Refining a helical minibinder against a STAS/SEC14 domain protein

The starting design is a 67-residue minibinder with four helices, set against a STAS/SEC14 domain-containing protein from an Anaerolineae bacterium.

Target sequence: MTNDPMTAPTRTVIVKAGYRRERLPGNILIMRLLDSQRESLDAWYEDCCKCMSAWRPGRRLRYLHDIRHAEYITPYATERVIRVLAKMRQLPVTDGRGAILLQTPALGSVLGTFFKRRTYANWQVQFFNDEHEAIRWLEW

Starting design: MKTEEEIVEKIKEEAKEIAKEFEEFLKELGIDPEEFFKKNGLNSYTLYFIVLLAIVTFDDFNSFFRR

The binder's first helix lies across two helical stretches of the target, one carrying Ile82, Leu85 and Arg89, the other Val110 and Phe114. Its third helix meets a nonpolar surface that includes target Ile67, Val81 and Ile100, while its second helix and the following loop cover target Leu107.

All structures here are computed, and the effect of each substitution is inferred from the predicted interface rather than measured. Each round alters the binder, beginning from the running best, which is initially the starting design.

Round 1 changes isoleucine 11 to tyrosine and leucine 53 to methionine. Binder Ile11 rests against target Leu85, Ala86 and Arg89, and binder Leu53 against target Val81 and Ile100. Predicted binding is weaker, and the pair is dropped. Both new residues keep those partners and the methionine adds target His65, but binder Glu14 loses its salt bridge to target Arg89. The bulky tyrosine may disturb that arginine, although either substitution could be responsible.

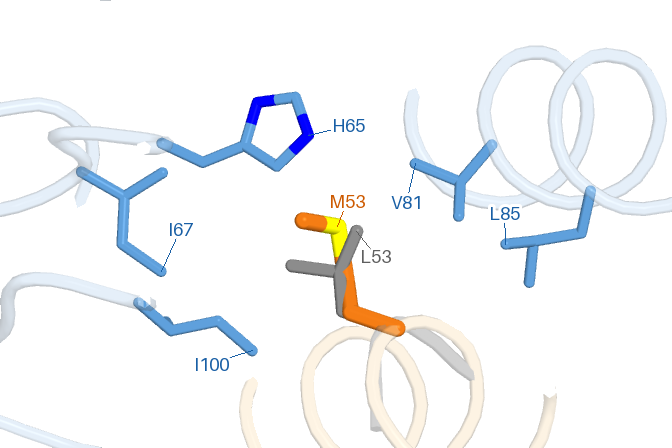
Leucine 53 to methionine beside target His65, Val81 and Ile100, with the old side chain gray, the new one orange and target residues blue. In every panel, a dashed line is a polar contact in that particular model; some don't hold up in repeat predictions, and the text doesn't count them.

Round 2 combines glutamate 5 to aspartate, leucine 26 to histidine and threonine 46 to isoleucine. The original residues respectively pair with target Arg83, touch Val110 and hydrogen-bond to the backbone of Glu71. The calculation disfavors the set. Aspartate keeps the salt bridge, histidine only grazes target Val110, and isoleucine trades the hydrogen bond for contact with target Glu71, Ile73 and Leu107. A polar ring beside valine and the missing hydroxyl are both plausible costs.

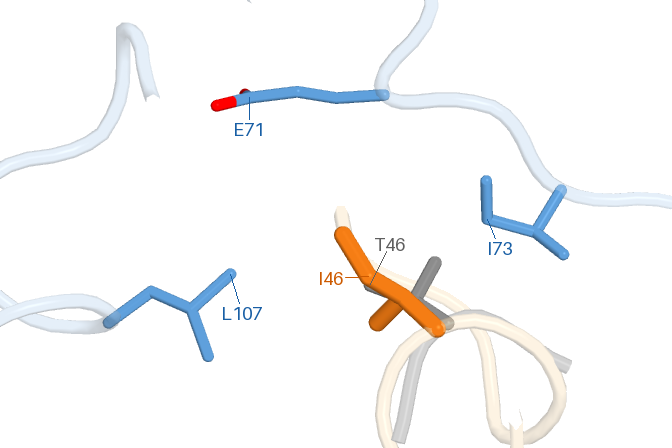
Threonine 46 to isoleucine, with target Glu71, Ile73 and Leu107.

In round 3, the substitutions are glutamate 4 to arginine and leucine 53 to glutamine. The glutamate forms salt bridges with target Arg83 and Lys87, and the leucine contacts target Val81 and Ile100. Together they are predicted to be damaging. Arginine brings a like charge close to target Lys87, while glutamine retains only Ile100. Charge repulsion and an amide in nonpolar surroundings could each contribute.

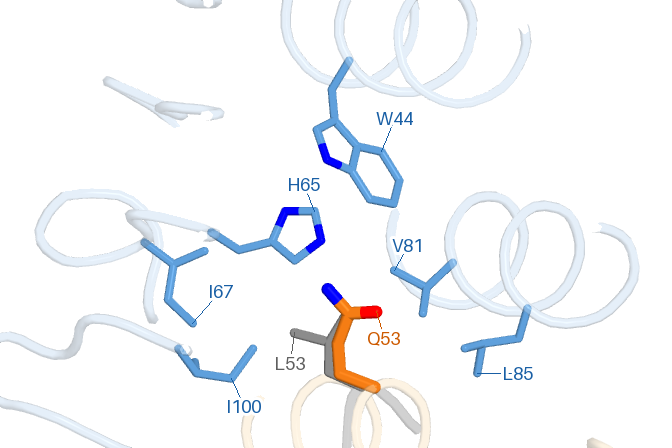
Leucine 53 to glutamine amid target residues including Ile67, Val81 and Ile100.

Round 4 tries glutamate 5 to serine, lysine 12 to glutamate and phenylalanine 22 to tryptophan. On the target, the glutamate pairs with Arg83, the lysine touches Ile82, and the phenylalanine sits among Val110, Leu111 and Phe114. The result is weaker predicted binding. Serine has no lasting contact, the other replacements keep their partners, and binder Leu26 leaves target Val110. Crowding by the larger ring or the altered charges may be involved.

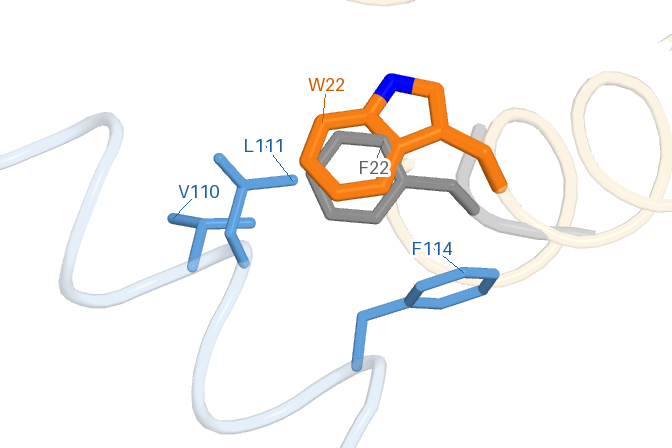
Phenylalanine 22 to tryptophan, with target Val110, Leu111 and Phe114.

Round 5 changes isoleucine 7 to glutamate, at a position touching target Ala86 and Gln90. The substitution is predicted to be tolerated, with no clear gain, so the starting design remains the running best. Glutamate keeps target Ala86, gives up Gln90 and forms a salt bridge with Arg89. The new attraction may simply balance the loss of nonpolar contact.

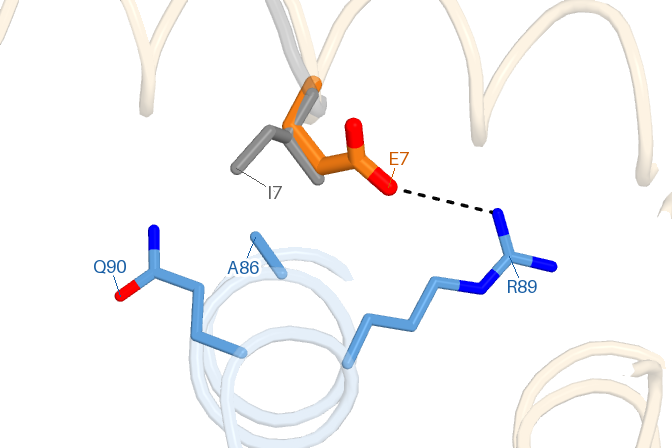
Isoleucine 7 to glutamate near target Ala86, Arg89 and Gln90.

Round 6 turns to a loop residue lying against target Leu107, changing leucine 42 to methionine. Predicted binding is stronger, and this design becomes the running best. Methionine touches the same leucine, while contacts shift elsewhere: binder Tyr45 gains target Thr74, for example, and binder Leu26 loses target Val110. A flexible, unbranched side chain may let the loop settle more comfortably, but the local contacts do not explain the gain.

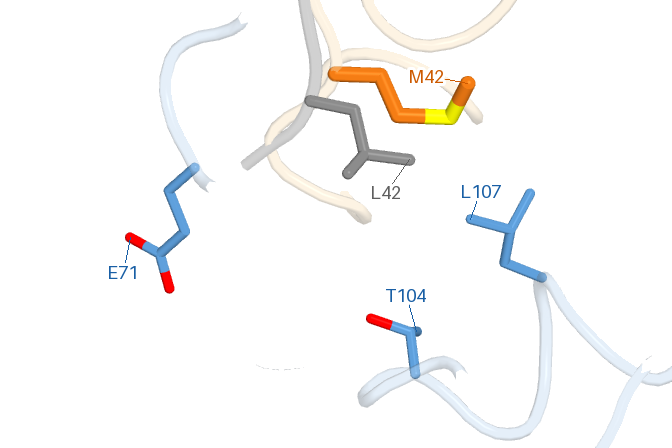
Leucine 42 to methionine, with target Glu71, Thr104 and Leu107.

The substitution in round 7 is phenylalanine 36 to tyrosine, where the original ring covers target Leu107 and Val110. It is disfavored by the calculation. Tyrosine hydrogen-bonds to the backbone of target Leu107 and still lies against that residue, but loses Val110. Accommodating the hydroxyl probably shifts the ring, and a new hydrogen bond need not repay lost nonpolar contact.

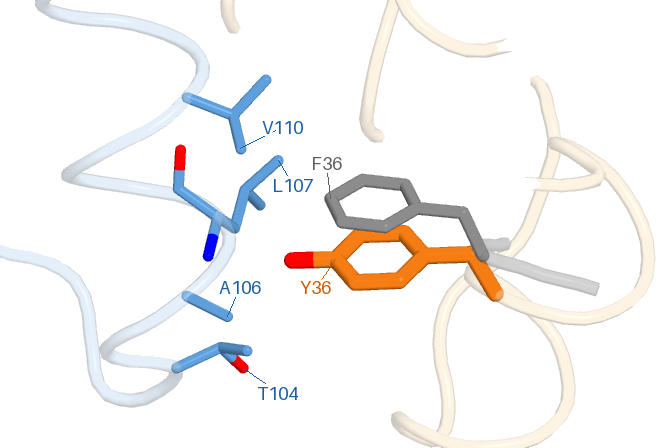
Phenylalanine 36 to tyrosine beside target Thr104, Ala106, Leu107 and Val110.

Round 8 pairs valine 8 to methionine with phenylalanine 61 to tyrosine. The valine touches target Ile82 and Arg83, whereas the phenylalanine has no persistent target partner. The pair is predicted to be advantageous, and both join Met42 in the running best. Methionine keeps the valine's partners and tyrosine stays off the interface. Binder Leu52 gains target Leu85, although binder Glu4 and Glu5 lose their salt bridges to target Arg83. Improved nonpolar fit is possible, but neither substitution can be credited alone.

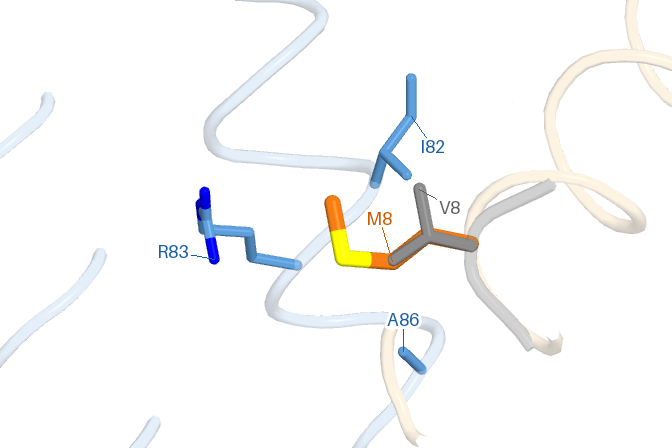
Valine 8 to methionine, with target Ile82, Arg83 and Ala86.

Round 9 changes phenylalanine 25 to histidine, replacing a ring that spans target Val110, Thr113 and Phe114. Predicted binding is essentially unchanged, and the substitution is not kept. Histidine touches only target Phe114, while binder Val51 picks up target Phe115. A smaller ring may suffice here as long as it still meets its aromatic partner.

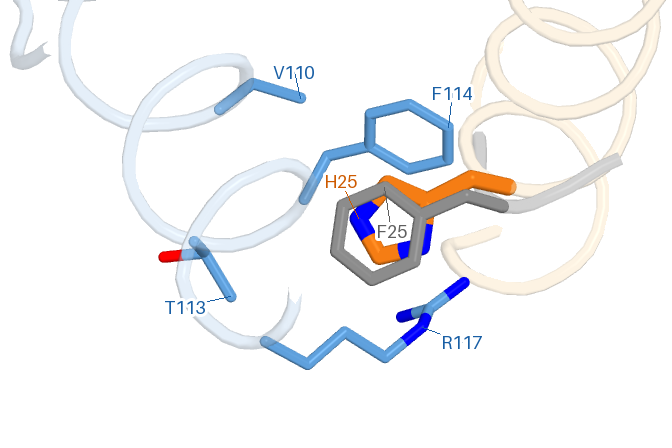
Phenylalanine 25 to histidine near target Val110, Thr113, Phe114 and Arg117.

Round 10 combines lysine 12 to arginine with phenylalanine 25 to histidine. The lysine leans on target Ile82, and the phenylalanine again spans target Val110, Thr113 and Phe114. The calculation finds the pair neutral, so the running best stands. Arginine keeps target Ile82 and adds a salt bridge to Glu79, while histidine retains only Phe114. Comparison with round 9 suggests that the bridge adds little, perhaps because water competes for the charges.

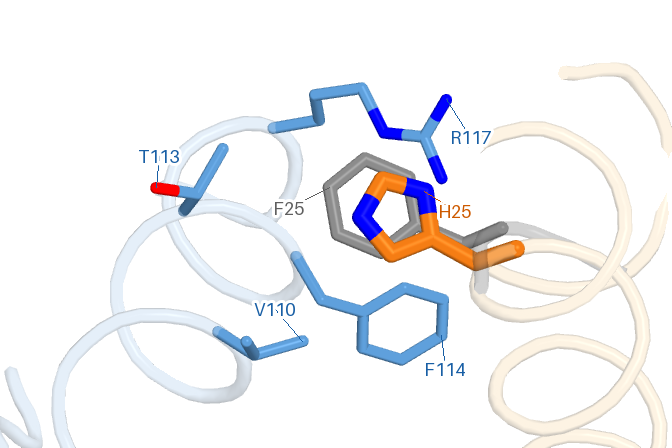
Phenylalanine 25 to histidine in the paired variant, with target Val110, Thr113, Phe114 and Arg117.

Round 11 tests leucine 52 to tyrosine. This third-helix leucine nestles against target Thr78, Val81, Ile82 and Leu85. Predicted binding is far weaker. Tyrosine keeps all of these except Leu85, and binder Tyr48 loses target Thr78. The long, rigid aromatic side chain probably fits poorly against the target helix and displaces its neighbors.

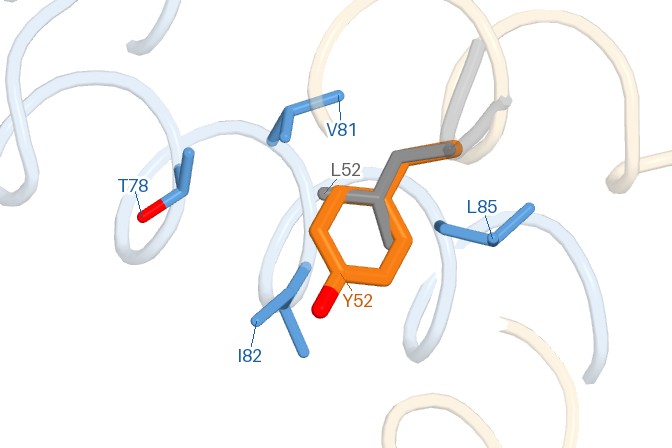
Leucine 52 to tyrosine, with target Thr78, Val81, Ile82 and Leu85.

In round 12, phenylalanine 36 to lysine accompanies tyrosine 45 to serine. The phenylalanine covers target Leu107 and Val110, and the tyrosine lies along target Ile73, Thr74 and Pro75. The combination is predicted to be severely damaging. Lysine merely brushes target Ala106, serine hardly reaches target Ile73, and binder Asn43 loses its hydrogen bond to that isoleucine's backbone. Stripping aromatic cover from separate patches likely explains the large decline, though the share of each is unknown.

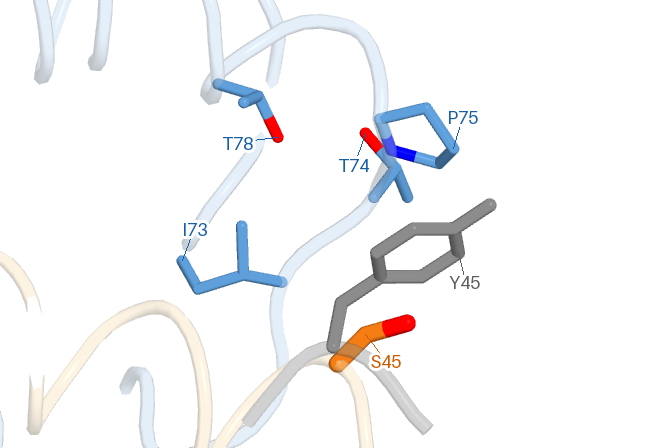
Tyrosine 45 to serine beside target Ile73, Thr74, Pro75 and Thr78.

Round 13 brings together glutamate 21 to serine, phenylalanine 36 to aspartate and phenylalanine 64 to glutamine. Binder Glu21 touches target Phe114 and pairs with Arg118, binder Phe36 covers target Leu107 and Val110, and binder Phe64 has no stable partner. The calculation strongly disfavors this set. Serine keeps target Phe114 without the salt bridge, and neither other replacement holds a contact. The lost bridge and a carboxylate beside a nonpolar patch are both likely liabilities.

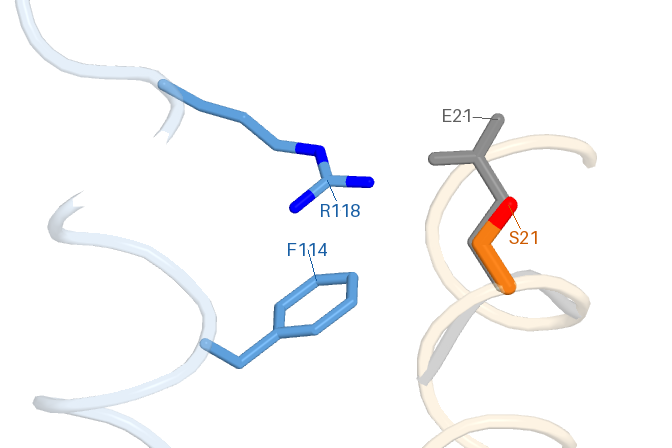
Glutamate 21 to serine, with target Phe114 and Arg118.

Round 14 changes leucine 52 to isoleucine, at the position facing target Thr78, Val81, Ile82 and Leu85. The change is predicted to be damaging. Isoleucine loses target Thr78, and neighboring binder Leu53 loses target Ile67. Since the isomers match in size and are similarly nonpolar, shape is the likely cause: isoleucine branches nearer the backbone, which also suits a helix less well.

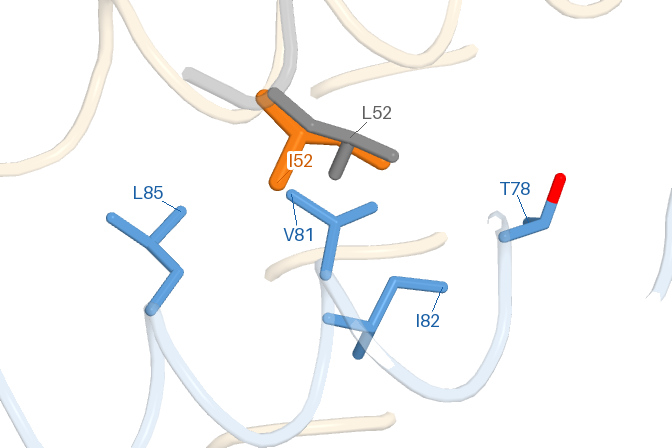
Leucine 52 to isoleucine against target Thr78, Val81, Ile82 and Leu85.

Round 15 tries isoleucine 55 to glutamine, at a loop residue linked to target Arg89 by a backbone hydrogen bond. Modelled binding is weaker, leaving the round 8 design as the running best. The hydrogen bond disappears and glutamine lies against target Leu85. The loop appears to give up an anchor in exchange for a poor match between an amide and a hydrocarbon.

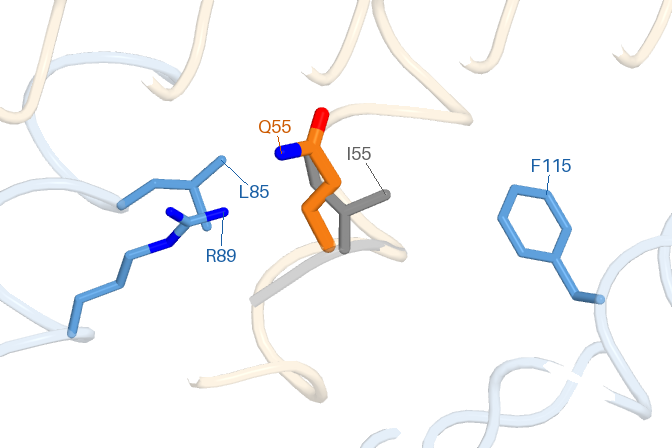
Isoleucine 55 to glutamine, with target Leu85, Arg89 and Phe115.

Round 16 combines isoleucine 11 to methionine, phenylalanine 36 to methionine and phenylalanine 49 to asparagine. On the target, the first touches Ile82, Leu85, Ala86 and Arg89; the second Leu107 and Val110; and the third Ile67, Ile73, Ala77 and Val81. The set is disfavored by the calculation. Binder Met11 loses target Ile82, and binder Met36 only skims target Leu107. Asparagine hydrogen-bonds to target Thr78 but gives up Ile67 and Ala77. Thinner nonpolar contact at any of these sites could account for the result.

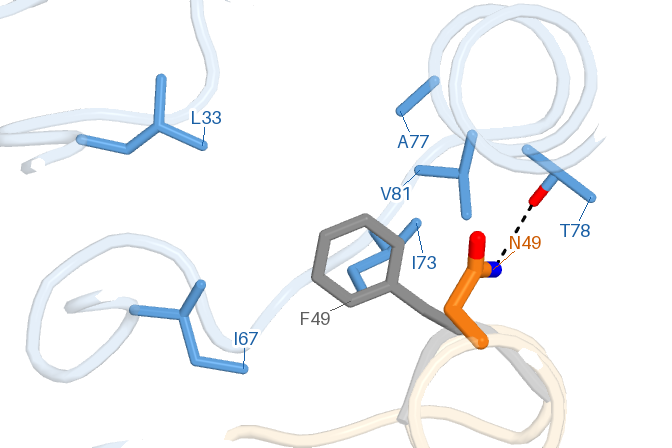
Phenylalanine 49 to asparagine among target residues including Ile67, Ile73, Ala77, Thr78 and Val81.

Round 17 changes isoleucine 55 to leucine, valine 56 to proline and threonine 57 to alanine. The isoleucine has the backbone hydrogen bond to target Arg89, the valine touches target Leu85, Met88 and Trp123, and the threonine also meets Trp123. The calculation favors the combination, which becomes the running best. Leucine now covers target Leu85, proline takes over the backbone bond to Arg89 and contacts Tyr120 and Trp123, and alanine meets Met88 and Trp123. Proline may stiffen the loop in a suitable shape, but the gain belongs to the group.

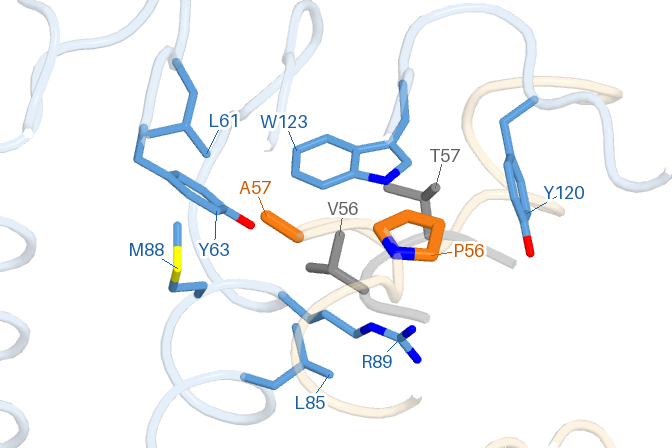
Valine 56 to proline and threonine 57 to alanine, with target residues including Met88, Arg89, Tyr120 and Trp123.

The round 17 design is the best overall. It carries Met8, Met42, Leu55, Pro56, Ala57 and Tyr61, its interface is modelled with confidence, and its predicted binding is far stronger than that of the starting design.

Final design: MKTEEEIMEKIKEEAKEIAKEFEEFLKELGIDPEEFFKKNGMNSYTLYFIVLLALPAFDDYNSFFRR

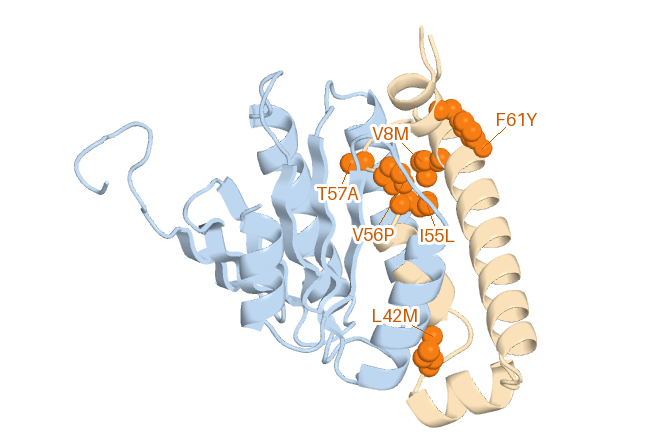
The final complex, with the target pale blue, the binder pale orange and side chains that differ from the start as orange spheres.

For this target, the predictions favor a closely fitted nonpolar center. Binder Phe49, Leu52 and Leu53 cover the surface around target Val81, with leucine preferred to both isoleucine and tyrosine at position 52. Target Leu107 is best served by binder Phe36, without an added hydroxyl, and Met42. Binder Ile11, Phe22 and Tyr45 extend the cover, although they, like Phe49 and Leu53, are tested only in combinations. Binder Met8 with Tyr61 is favored as a pair, and the Leu55, Pro56 and Ala57 loop as a unit reaching from target Leu85 to Trp123.

Around that center, the favored design places binder Glu4, Glu14, Glu21 and Glu28 opposite the target's basic residues. Binder positions 7, 12 and 25 accept some polar substitutions, but new salt bridges from 7 and 12 bring no clear predicted gain. The predictions argue against a positive charge near target Lys87, a polar side chain at binder position 55, and small or charged replacements for binder Phe36, Tyr45 and Phe49, though only position 55 among these cases is tested alone. They also caution against trading well-fitted nonpolar contact for a new hydrogen bond.